# Refining an antibody Fv against a blue copper domain

The target is a blue (type 1) copper domain-containing protein from a Gemmatimonadota bacterium, and the sequence used may be only one domain of it. The binding site consists mostly of loops, bordered by a few strand residues, and mixes acidic, polar and nonpolar side chains.

Target sequence: MRARLMIVPLAAAILACGGSSDSTAPGTGSTGGTGGTGGTTPVATTSVEMLNTSFTPRAIRVAPGATVTWTNSDGIAHNVTFAAAANVPASANFAAGSVALQMPAAAGTYAYSCTLHPGMSGTVTVQ

Starting Fv, heavy and light variable domains: VH: EVQLQESGPSLVKPSQTLSLTCSVTGDSVASGIWSWIRKFPGNKLEYMGYISRYGNTHYHPSLKSRISITRDTSKNQHYLQLSSVTTEDTATYYCANANLEYWGEGTLVTVSA VL: DIVLTQSPATLSVTPGDSVSLSCRASQSISNVLHWYQQKSHESPRLLIKYASESLSGIPSRFSGSGSGTDFTLSINSVETEDFGMYFCQQGLILPATFGGGTKLEIK

Computed backbone of the complex, before any changes:
């Protein structure tokens, strides 16, 4: 008898357009990379785009335990991999759609990257 | 089920612009990434480029000066334009989704005087 | 551009034989290597994604292996409907590229 288990990671794209008035985060060594320069004021959002081999916004700010959604718009494979200390499981490689990862409850700035593309990195600040 | 179908002329004269349409059903052009691929005589496949969900495009470097991929989300279609064609652009043209799991049937375009 | 070299260019086999098709990348592409079948007058059909992941609707006689630069598509007990072209494709580094193909033909 055939098995008809199709495992398609379907992430609902939840567009949450929150207020973006950010204050400077004190005393953190943020290492997120954007195409921009200057202060890395995190954007209040739970949605990140993967585009031009970059995370946009590169630095975001979320509530403790928030679910953040990464959408791949690049047409090549990417992943979202946090440093081990964050205890956030890495996403699978994906070339289409979105993945959702739950952020830690502990306040802090958590760096992540795509392990397939050197230099493709970002940060999530949990306040 | 996602389905894709190419349409457009099968014969184009040198120096003209090749224009093709991909009609998509079973998914939204506005929310996906949509690709064009061509297969030359002799079975060589070339990934031509894509258009992303925000309308951003990426093109094969050898085509960058001649290629345009656009979309019309109200018609659920995306389009290929290739300008200044030569006989070397004779190929079967396919549209596909981002991960190249769903392909159109392909349309042969011959560039001939 | 990442060059994918497929070998052999042609495999002539009898139905029931088991075969392996090779794809070698000019630099590491991790596991981001996909295999396609294309029969005469048809569109390419995705057989294996990410080197070894099977897909719904693809016969279990197709399997893939490899990582880095060396990849293999295996067909256990070739059936008459399997004859055609097989292409590998990498999706790690733009531009995405295809191998030159292997023709599987009846002996």
């Amino acid at each position: 008898m055939r098995a008809r288990l199709m495992i398609v990671p379907l992430a609902a794209a939840i567009l949450a357009c929150g207020g973006s008035s950010d204050s400077t985060a004190p005393g953190t060594g943020s290492t997120g990379g954007t195409g921009g320069t200057g202060g890395t004021t995190p954007v209040a959002t739970t949605s990140v785009e993967m585009l031009n081999t970059s995370f946009t916004p590169r630095a975001i700010r979320v509530a403790p335990g928030a679910t953040v959604t990464w959408t791949n718009s690049d047409g090549i494979a990417h992943n979202v991999t946090f440093a081990a200390a964050a205890n956030v499981p890495a996403s699978a490689n994906f070339a289409a759609g979105s993945v959702a990862l739950q952020m830690p409850a502990a306040a802090g700035t958590y760096a992540y990257s795509c392990t397939l593309h050197p230099g493709m990195s970002g940060t999530v600040t949990v306040q | 089920e996602v389905q894709l179908q190419e349409s457009g002329p099968s014969l184009v004269k040198p120096s003209q612009t090749l224009s093709l349409t991909c009609s998509v059903t079973g998914d939204s052009v506005a929310s996906g990434i949509w690709s064009w691929i061509r297969k030359f005589p002799g079975n060589k496949l070339e990934y031509m480029g894509y258009i992303s969900r925000y309308g951003n495009t990426h093109y094969h470097p050898s085509l960058k000066s001649r290629i345009s991929i656009t979309r019309d989300t109200s018609k659920n279609q995306h389009y290929l334009q290739l300008s200044s064609v030569t006989t070397e652009d004779t190929a079967t043209y396919y549209c596909a989704n981002a991960n190249l799991e769903y392909w159109g049937e392909g349309t042969l375009v011959t560039v001939s005087a | 551009d990442i060059v994918l070299t497929q070998s052999p260019a042609t495999l002539s086999v009898t139905p029931g034989d088991s075969v392996s098709l090779s794809c070698r990348a000019s630099q590491s592409i991790s596991n981001v290597l996909h295999w396609y079948q294309q029969k005469s007058h048809e569109s390419p059909r995705l057989l294996i994604k990410y080197a070894s992941e099977s897909l719904s609707g693809i016969p279990s006689r197709f399997s893939g292996s490899g990582s880095g630069t060396d990849f293999t598509l295996s067909i256990n007990s070739v059936e008459t409907e399997d004859f055609g072209m097989y292409f590998c494709q990498q999706g790690l580094i733009l531009p995405a590229t295809f191998g030159g193909g292997t023709k599987l033909e009846i002996k």

A structure prediction model supplies every structure and binding outcome here, and none is measured. Residues are numbered sequentially along each chain, not by an antibody convention.

At the start, the heavy chain faces target Glu49, Leu51, Thr71 and the Ser73–Gly75 loop. The light chain meets target Ile76, Ala77, Asn93, Ala95, Leu116 and His117. Each variant is built on, and compared with, the best design so far, called the incumbent.

## Around the target's Ser73–Ile76 loop

Light Ala96Leu, in CDR-L3, is predicted to improve binding and becomes the incumbent. Alanine has no lasting contact, whereas leucine just reaches target Gly75 and Ile76. The longer nonpolar side chain may fill spare room, but the pose also shifts, so this faint contact may not be the whole explanation.

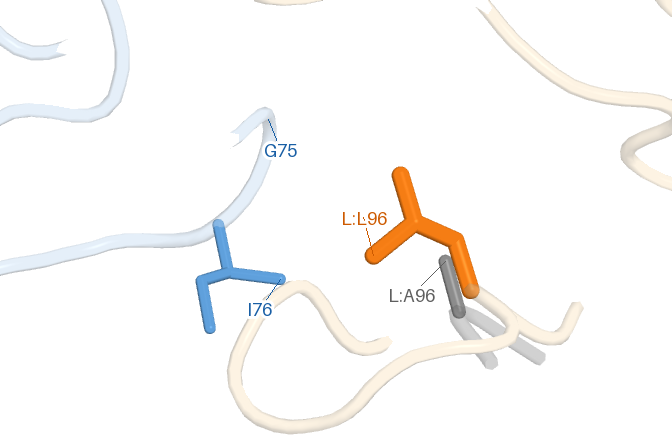
Light Ala96Leu beside target Gly75 and Ile76, with the old side chain gray, the new one orange and target residues blue. Each close-up shows one of several predicted models, with close polar atoms joined by dashes; the text follows the consensus of the predictions, so the two can differ.

Heavy Arg53Phe, in CDR-H2, is disfavored by the calculation and is dropped. Arginine forms a salt bridge with target Glu49 and rests against Thr71. Phenylalanine keeps Thr71 and adds Ser73, but cannot pair with a carboxylate, and light Tyr50 loses its hydrogen bond to the target Ala95 backbone. The charge pair appears to be worth more than the added packing.

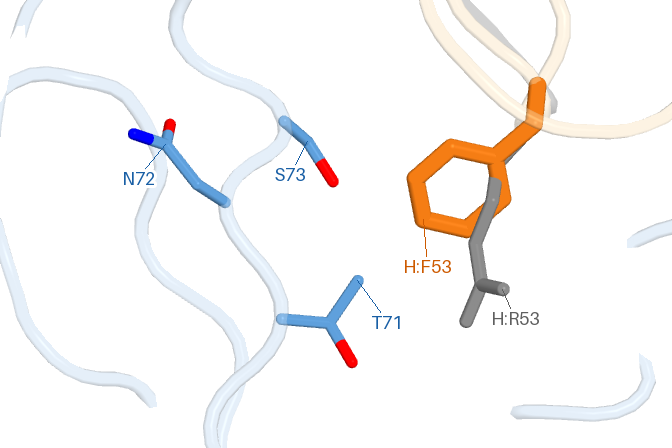
Heavy Arg53Phe with target Thr71, Asn72 and Ser73.

With heavy His58Arg/light Leu94Met, the modelled interface improves, and both changes are kept. In CDR-H2, histidine has no stable contact, while the longer, positively charged arginine forms a salt bridge with target Asp74. In CDR-L3, flexible methionine retains leucine's contact with target Ile76 and extends it to Gly75. Either change could account for the gain.

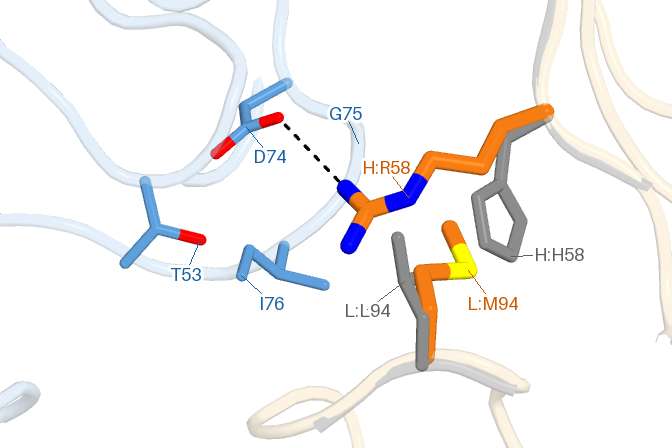
Heavy His58Arg and light Leu94Met with target Thr53, Asp74, Gly75 and Ile76.

The predicted effect of heavy Tyr54Leu, in CDR-H2, is positive, making it the new incumbent. Tyrosine lies against target Glu49 and hydrogen-bonds to it. Leucine gives up that bond but contacts both Glu49 and Ser73. With heavy Arg53 already pairing with the glutamate, a compact fit may matter more here than another polar group.

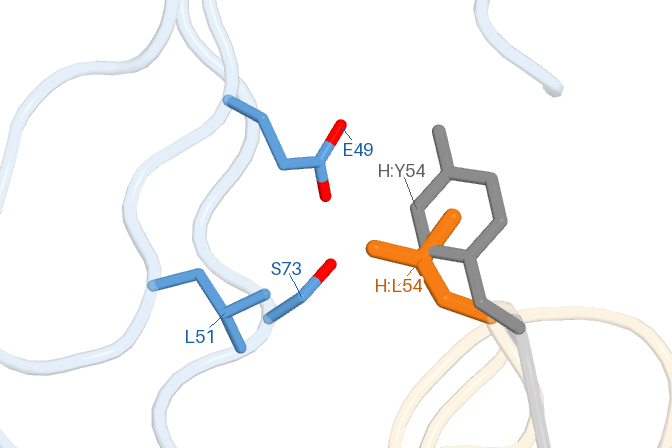
Heavy Tyr54Leu with target Glu49, Leu51 and Ser73.

Heavy Tyr50Ser, also in CDR-H2, leaves predicted binding about the same, so the incumbent stands. Tyrosine covers target Asp74 and Gly75 and hydrogen-bonds to the Asp74 backbone, while the short serine keeps no regular contact. The contacts do not explain why so little changes, a reminder that a well-connected residue need not be essential.

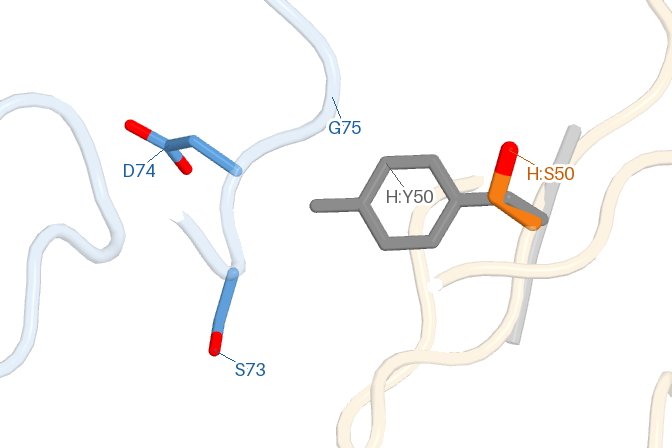
Heavy Tyr50Ser with target Ser73, Asp74 and Gly75.

## The light chain loops and their heavy chain neighbors

Light Asn31Ser, in CDR-L1, is neutral in the calculation and is not adopted. Asparagine hydrogen-bonds to target Asn93, which the shorter serine only grazes. That bond seems to contribute little, perhaps because water can satisfy the same polar groups.

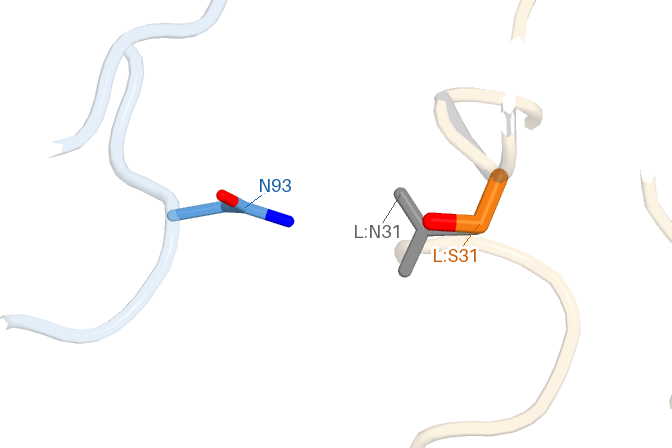
Light Asn31Ser with target Asn93.

Light Ile93Leu/Leu96Tyr, both in CDR-L3, is predicted to impair binding severely and is discarded. Leucine at light 93 keeps isoleucine's faint contact with target Ile76 and also brushes His117. At light 96, where leucine only skims target Gly75 and Ile76, tyrosine presses against Ile76 and hydrogen-bonds to the Gly75 backbone. Heavy Arg53 gains a hydrogen bond to target Ser73, but light Met94 loses Gly75. The bulky ring may crowd the loop, though the changes are not separated and the contacts hardly explain so large a setback.

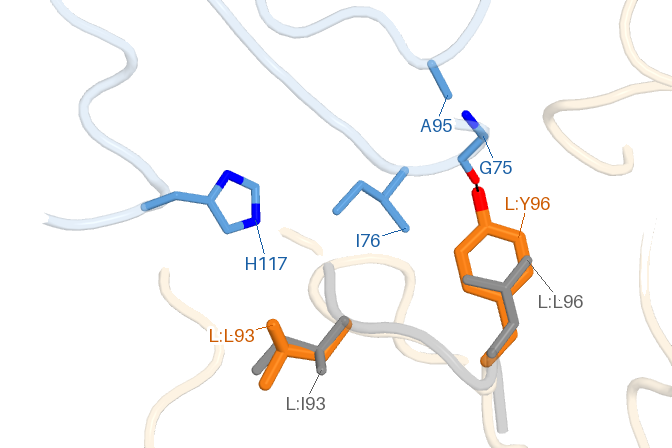
Light Ile93Leu/Leu96Tyr with target Gly75, Ile76, Ala95 and His117.

For heavy Ala30Leu/light Asn31Tyr, the predicted effect is negative, and neither change is retained. Heavy 30, in CDR-H1, stays clear of the target with either side chain. Tyrosine at light 31 preserves the hydrogen bond to target Asn93 and adds packing against Leu116, but neighboring light Val32 loses target Ala77. The ring may displace its neighbor, although an indirect effect of the heavy change remains possible.

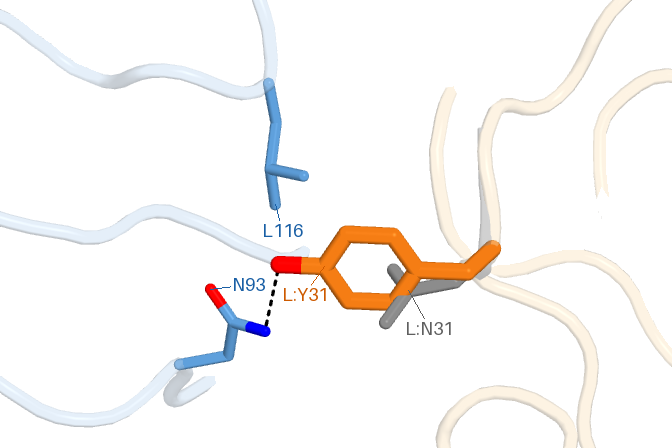
Light Asn31Tyr with target Asn93 and Leu116.

Heavy Ala98Gly, in CDR-H3, is favored by the calculation and joins the incumbent. Alanine only brushes target Ala96, and glycine sits in similarly slight contact with Ala95 and Ala96. The clearer differences are in CDR-H2, where heavy Ser52 now packs against target Ser73 and heavy Asn56 hydrogen-bonds to its backbone. Removing a methyl group and freeing the backbone may let the heavy chain settle more closely.

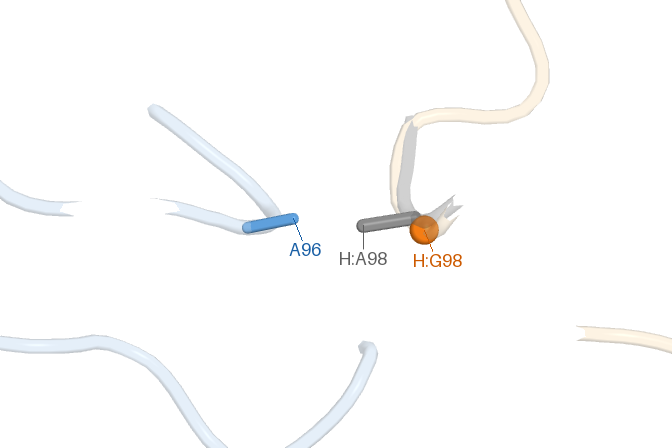
Heavy Ala98Gly with target Ala96.

Light Tyr50Trp, in CDR-L2, makes no appreciable predicted difference, so tyrosine stays. Both rings lie against target Ala77 and Asn93, and tryptophan also reaches Phe94. A larger aromatic evidently fits, but its extra surface brings no clear benefit.

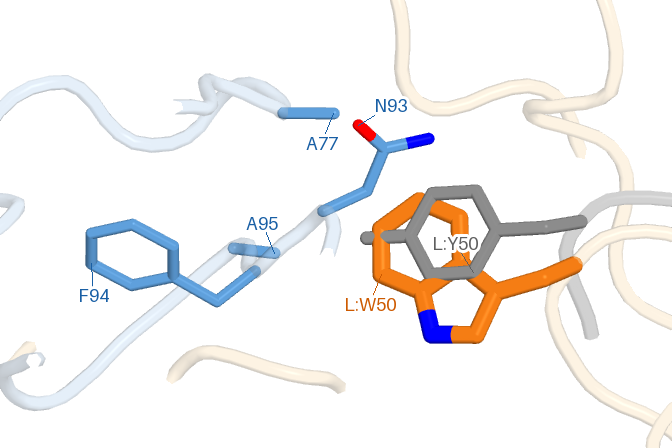
Light Tyr50Trp with target Ala77, Asn93, Phe94 and Ala95.

## The flanks of the site, from Glu49 to Leu116

With heavy Ile33Thr/Leu54Lys, the modelled interface deteriorates, and the incumbent is unchanged. In CDR-H1, threonine trades isoleucine's packing against target Ser73 and Ala96 for a hydrogen bond to the Ser73 backbone. Lysine at heavy 54 loses Ser73 and touches Glu49 without forming a salt bridge. Heavy Tyr50 and Asn56 lose their bonds to the Ser73 backbone, although Tyr50 gains one to target Asp74 and heavy Asn99 meets target Ala95 and Ala96. Lost nonpolar packing is a plausible cause, but neither change can be singled out.

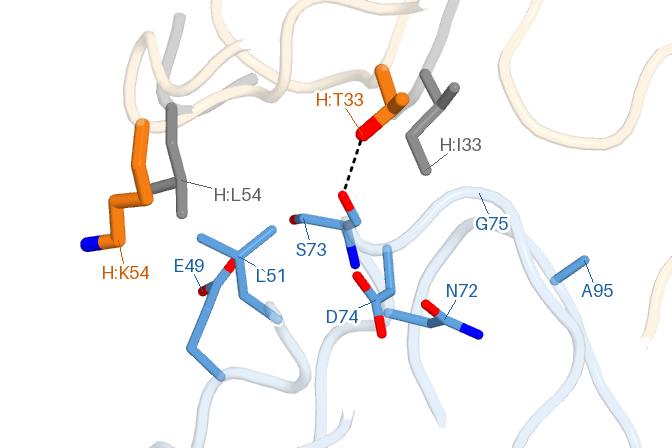
Heavy Ile33Thr/Leu54Lys with target Glu49, Leu51, Asn72–Gly75 and Ala95.

Predicted binding holds steady with light Asn31Met, which is not carried forward. In this incumbent, the asparagine only grazes target Asn93 and Leu116, while methionine settles against Leu116. Together with the serine result, this suggests that light 31 accepts both small polar and flexible nonpolar side chains.

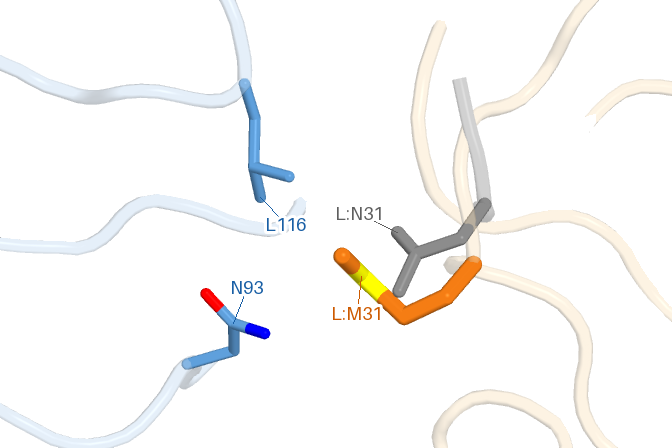
Light Asn31Met with target Asn93 and Leu116.

Heavy Tyr50Leu/Leu54Val comes out level in the calculation and is set aside. Leucine at heavy 50 loses tyrosine's hydrogen bonds to the target Ser73 and Asp74 backbone and only skims Asp74 and Gly75. The shorter valine keeps target Glu49 but not Ser73. Heavy Asn56 also loses its bond to Ser73, while heavy Arg58 gains packing against Asp74, which may compensate. Again, the ring at heavy 50 looks dispensable.

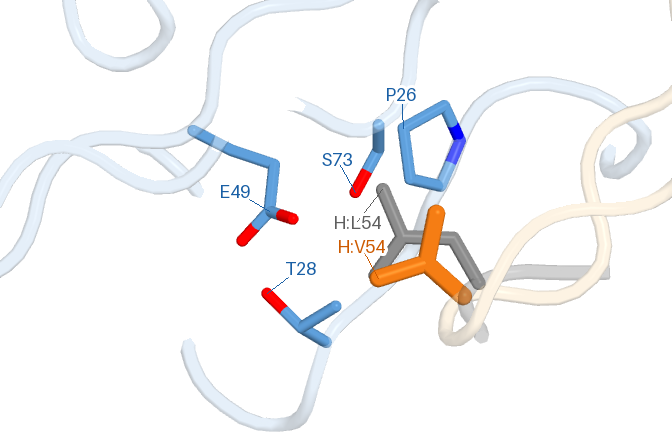
Heavy Leu54Val with target Pro26, Thr28, Glu49 and Ser73.

Light Tyr50Leu is predicted to impair binding, so the tyrosine is retained. Leucine still contacts target Asn93 but no longer Ala77. Across the interface, heavy Leu54 loses its packing against target Ser73, and heavy Tyr50 and Asn56 their bonds to its backbone. Since tryptophan is tolerated, light 50 probably needs a broad ring that spans Ala77 and Asn93.

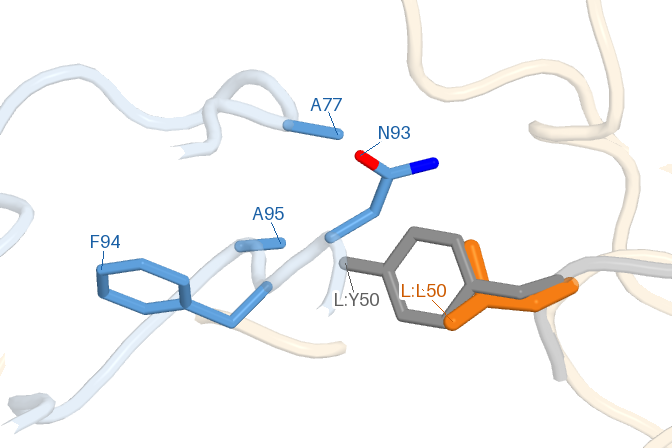
Light Tyr50Leu with target Ala77, Asn93, Phe94 and Ala95.

Heavy Tyr50Arg/light Ile93Asn is neither favored nor disfavored by the calculation, and the incumbent remains. Arginine keeps tyrosine's packing and backbone bond with target Asp74 and adds a salt bridge, but loses Ser73 and Gly75. Light 93 exchanges a faint touch of target Ile76 for a hydrogen bond to His117. Meanwhile, heavy Leu54 and Asn56 lose their Ser73 contacts and heavy Arg58 loses its own salt bridge to Asp74. The new arginine seems to take over an existing charge pair without adding to it.

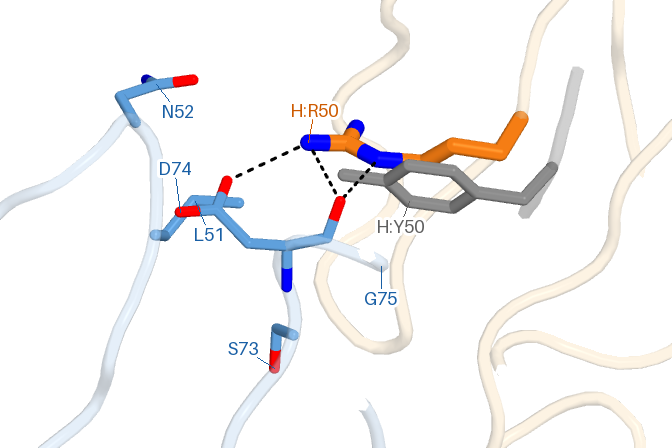
Heavy Tyr50Arg with target Leu51, Asn52, Ser73, Asp74 and Gly75.

The calculation favors heavy Ser52Asn/light Ser30Ile/light Ile93Glu, and all three changes enter the incumbent. In CDR-H2, asparagine keeps serine's packing against target Ser73, and its amide adds a backbone hydrogen bond. In CDR-L1, isoleucine turns a glancing contact with target Leu116 into nonpolar packing. Glutamate at light 93, like isoleucine, only brushes target Ile76. Heavy Tyr102 gains packing and a backbone bond with target Ala3, while heavy Leu54 and Asn56 lose their Ser73 contacts and light Leu92 loses Leu116. Heavy Asn52 and light Ile30 are plausible contributors, but neither is tested alone.

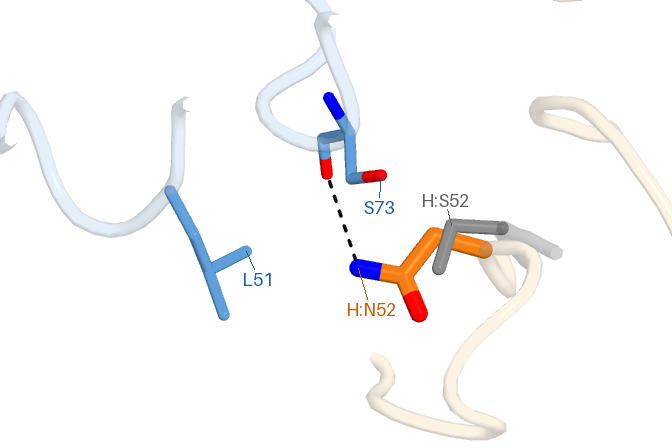
Heavy Ser52Asn with target Leu51 and Ser73.

Heavy Gly26Leu, in CDR-H1, has essentially no predicted effect and is left out. Neither residue makes lasting contact with the target. Heavy Tyr102 loses its hold on target Ala3, which suggests that this contact near the target's N-terminus matters little.

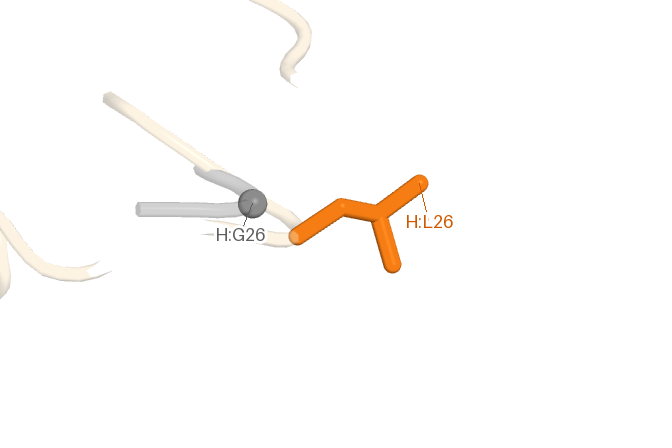
Heavy Gly26Leu, with no target residue close enough to be drawn.

## The interface as a whole

The best design carries heavy Ser52Asn/Tyr54Leu/His58Arg/Ala98Gly and light Ser30Ile/Ile93Glu/Leu94Met/Ala96Leu. It is predicted to bind far better than the starting Fv, and its interface is modelled with confidence.

Its sequence: VH: EVQLQESGPSLVKPSQTLSLTCSVTGDSVASGIWSWIRKFPGNKLEYMGYINRLGNTRYHPSLKSRISITRDTSKNQHYLQLSSVTTEDTATYYCANGNLEYWGEGTLVTVSA VL: DIVLTQSPATLSVTPGDSVSLSCRASQSIINVLHWYQQKSHESPRLLIKYASESLSGIPSRFSGSGSGTDFTLSINSVETEDFGMYFCQQGLEMPLTFGGGTKLEIK

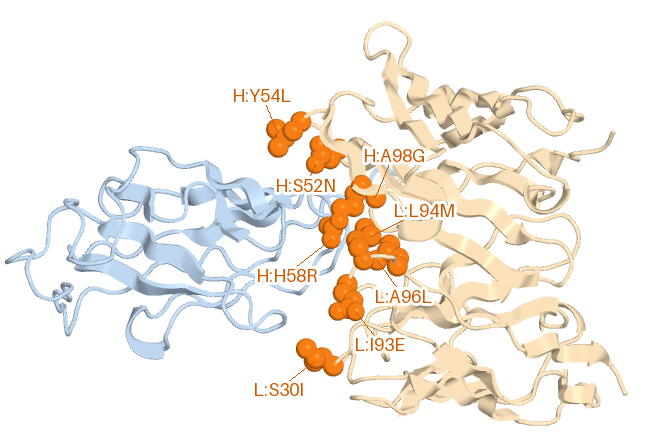
The whole final complex, with the target pale blue, the binder pale orange and side chains that differ from the start as orange spheres.

On the heavy side, the predictions favor a positive partner for each of the target's acidic residues: Arg53 for Glu49 and, with less direct evidence, Arg58 for Asp74. They prefer leucine to tyrosine at heavy 54 and glycine to alanine at heavy 98. Heavy Ile33 and Asn52 hold target Ser73, though their individual value is untested.

On the light side, they favor an aromatic ring at 50 across target Ala77 and Asn93, and medium-sized nonpolar side chains at 94 and 96 near target Gly75 and Ile76. Light Ile30 and Val32 cover target Leu116, while light Gly91 and Leu92 make backbone hydrogen bonds with target Ala77 and His117. Heavy 50 and light 31 tolerate several substitutions without predicted gain.

The predictions argue against replacing heavy Arg53 with phenylalanine or light Tyr50 with leucine. Tyrosine at light 96 or 31, threonine at heavy 33 and lysine at heavy 54 also call for caution, although each appears only in a disfavored pair. New hydrogen bonds or salt bridges do not reliably improve predicted binding, especially when they displace contacts already in place.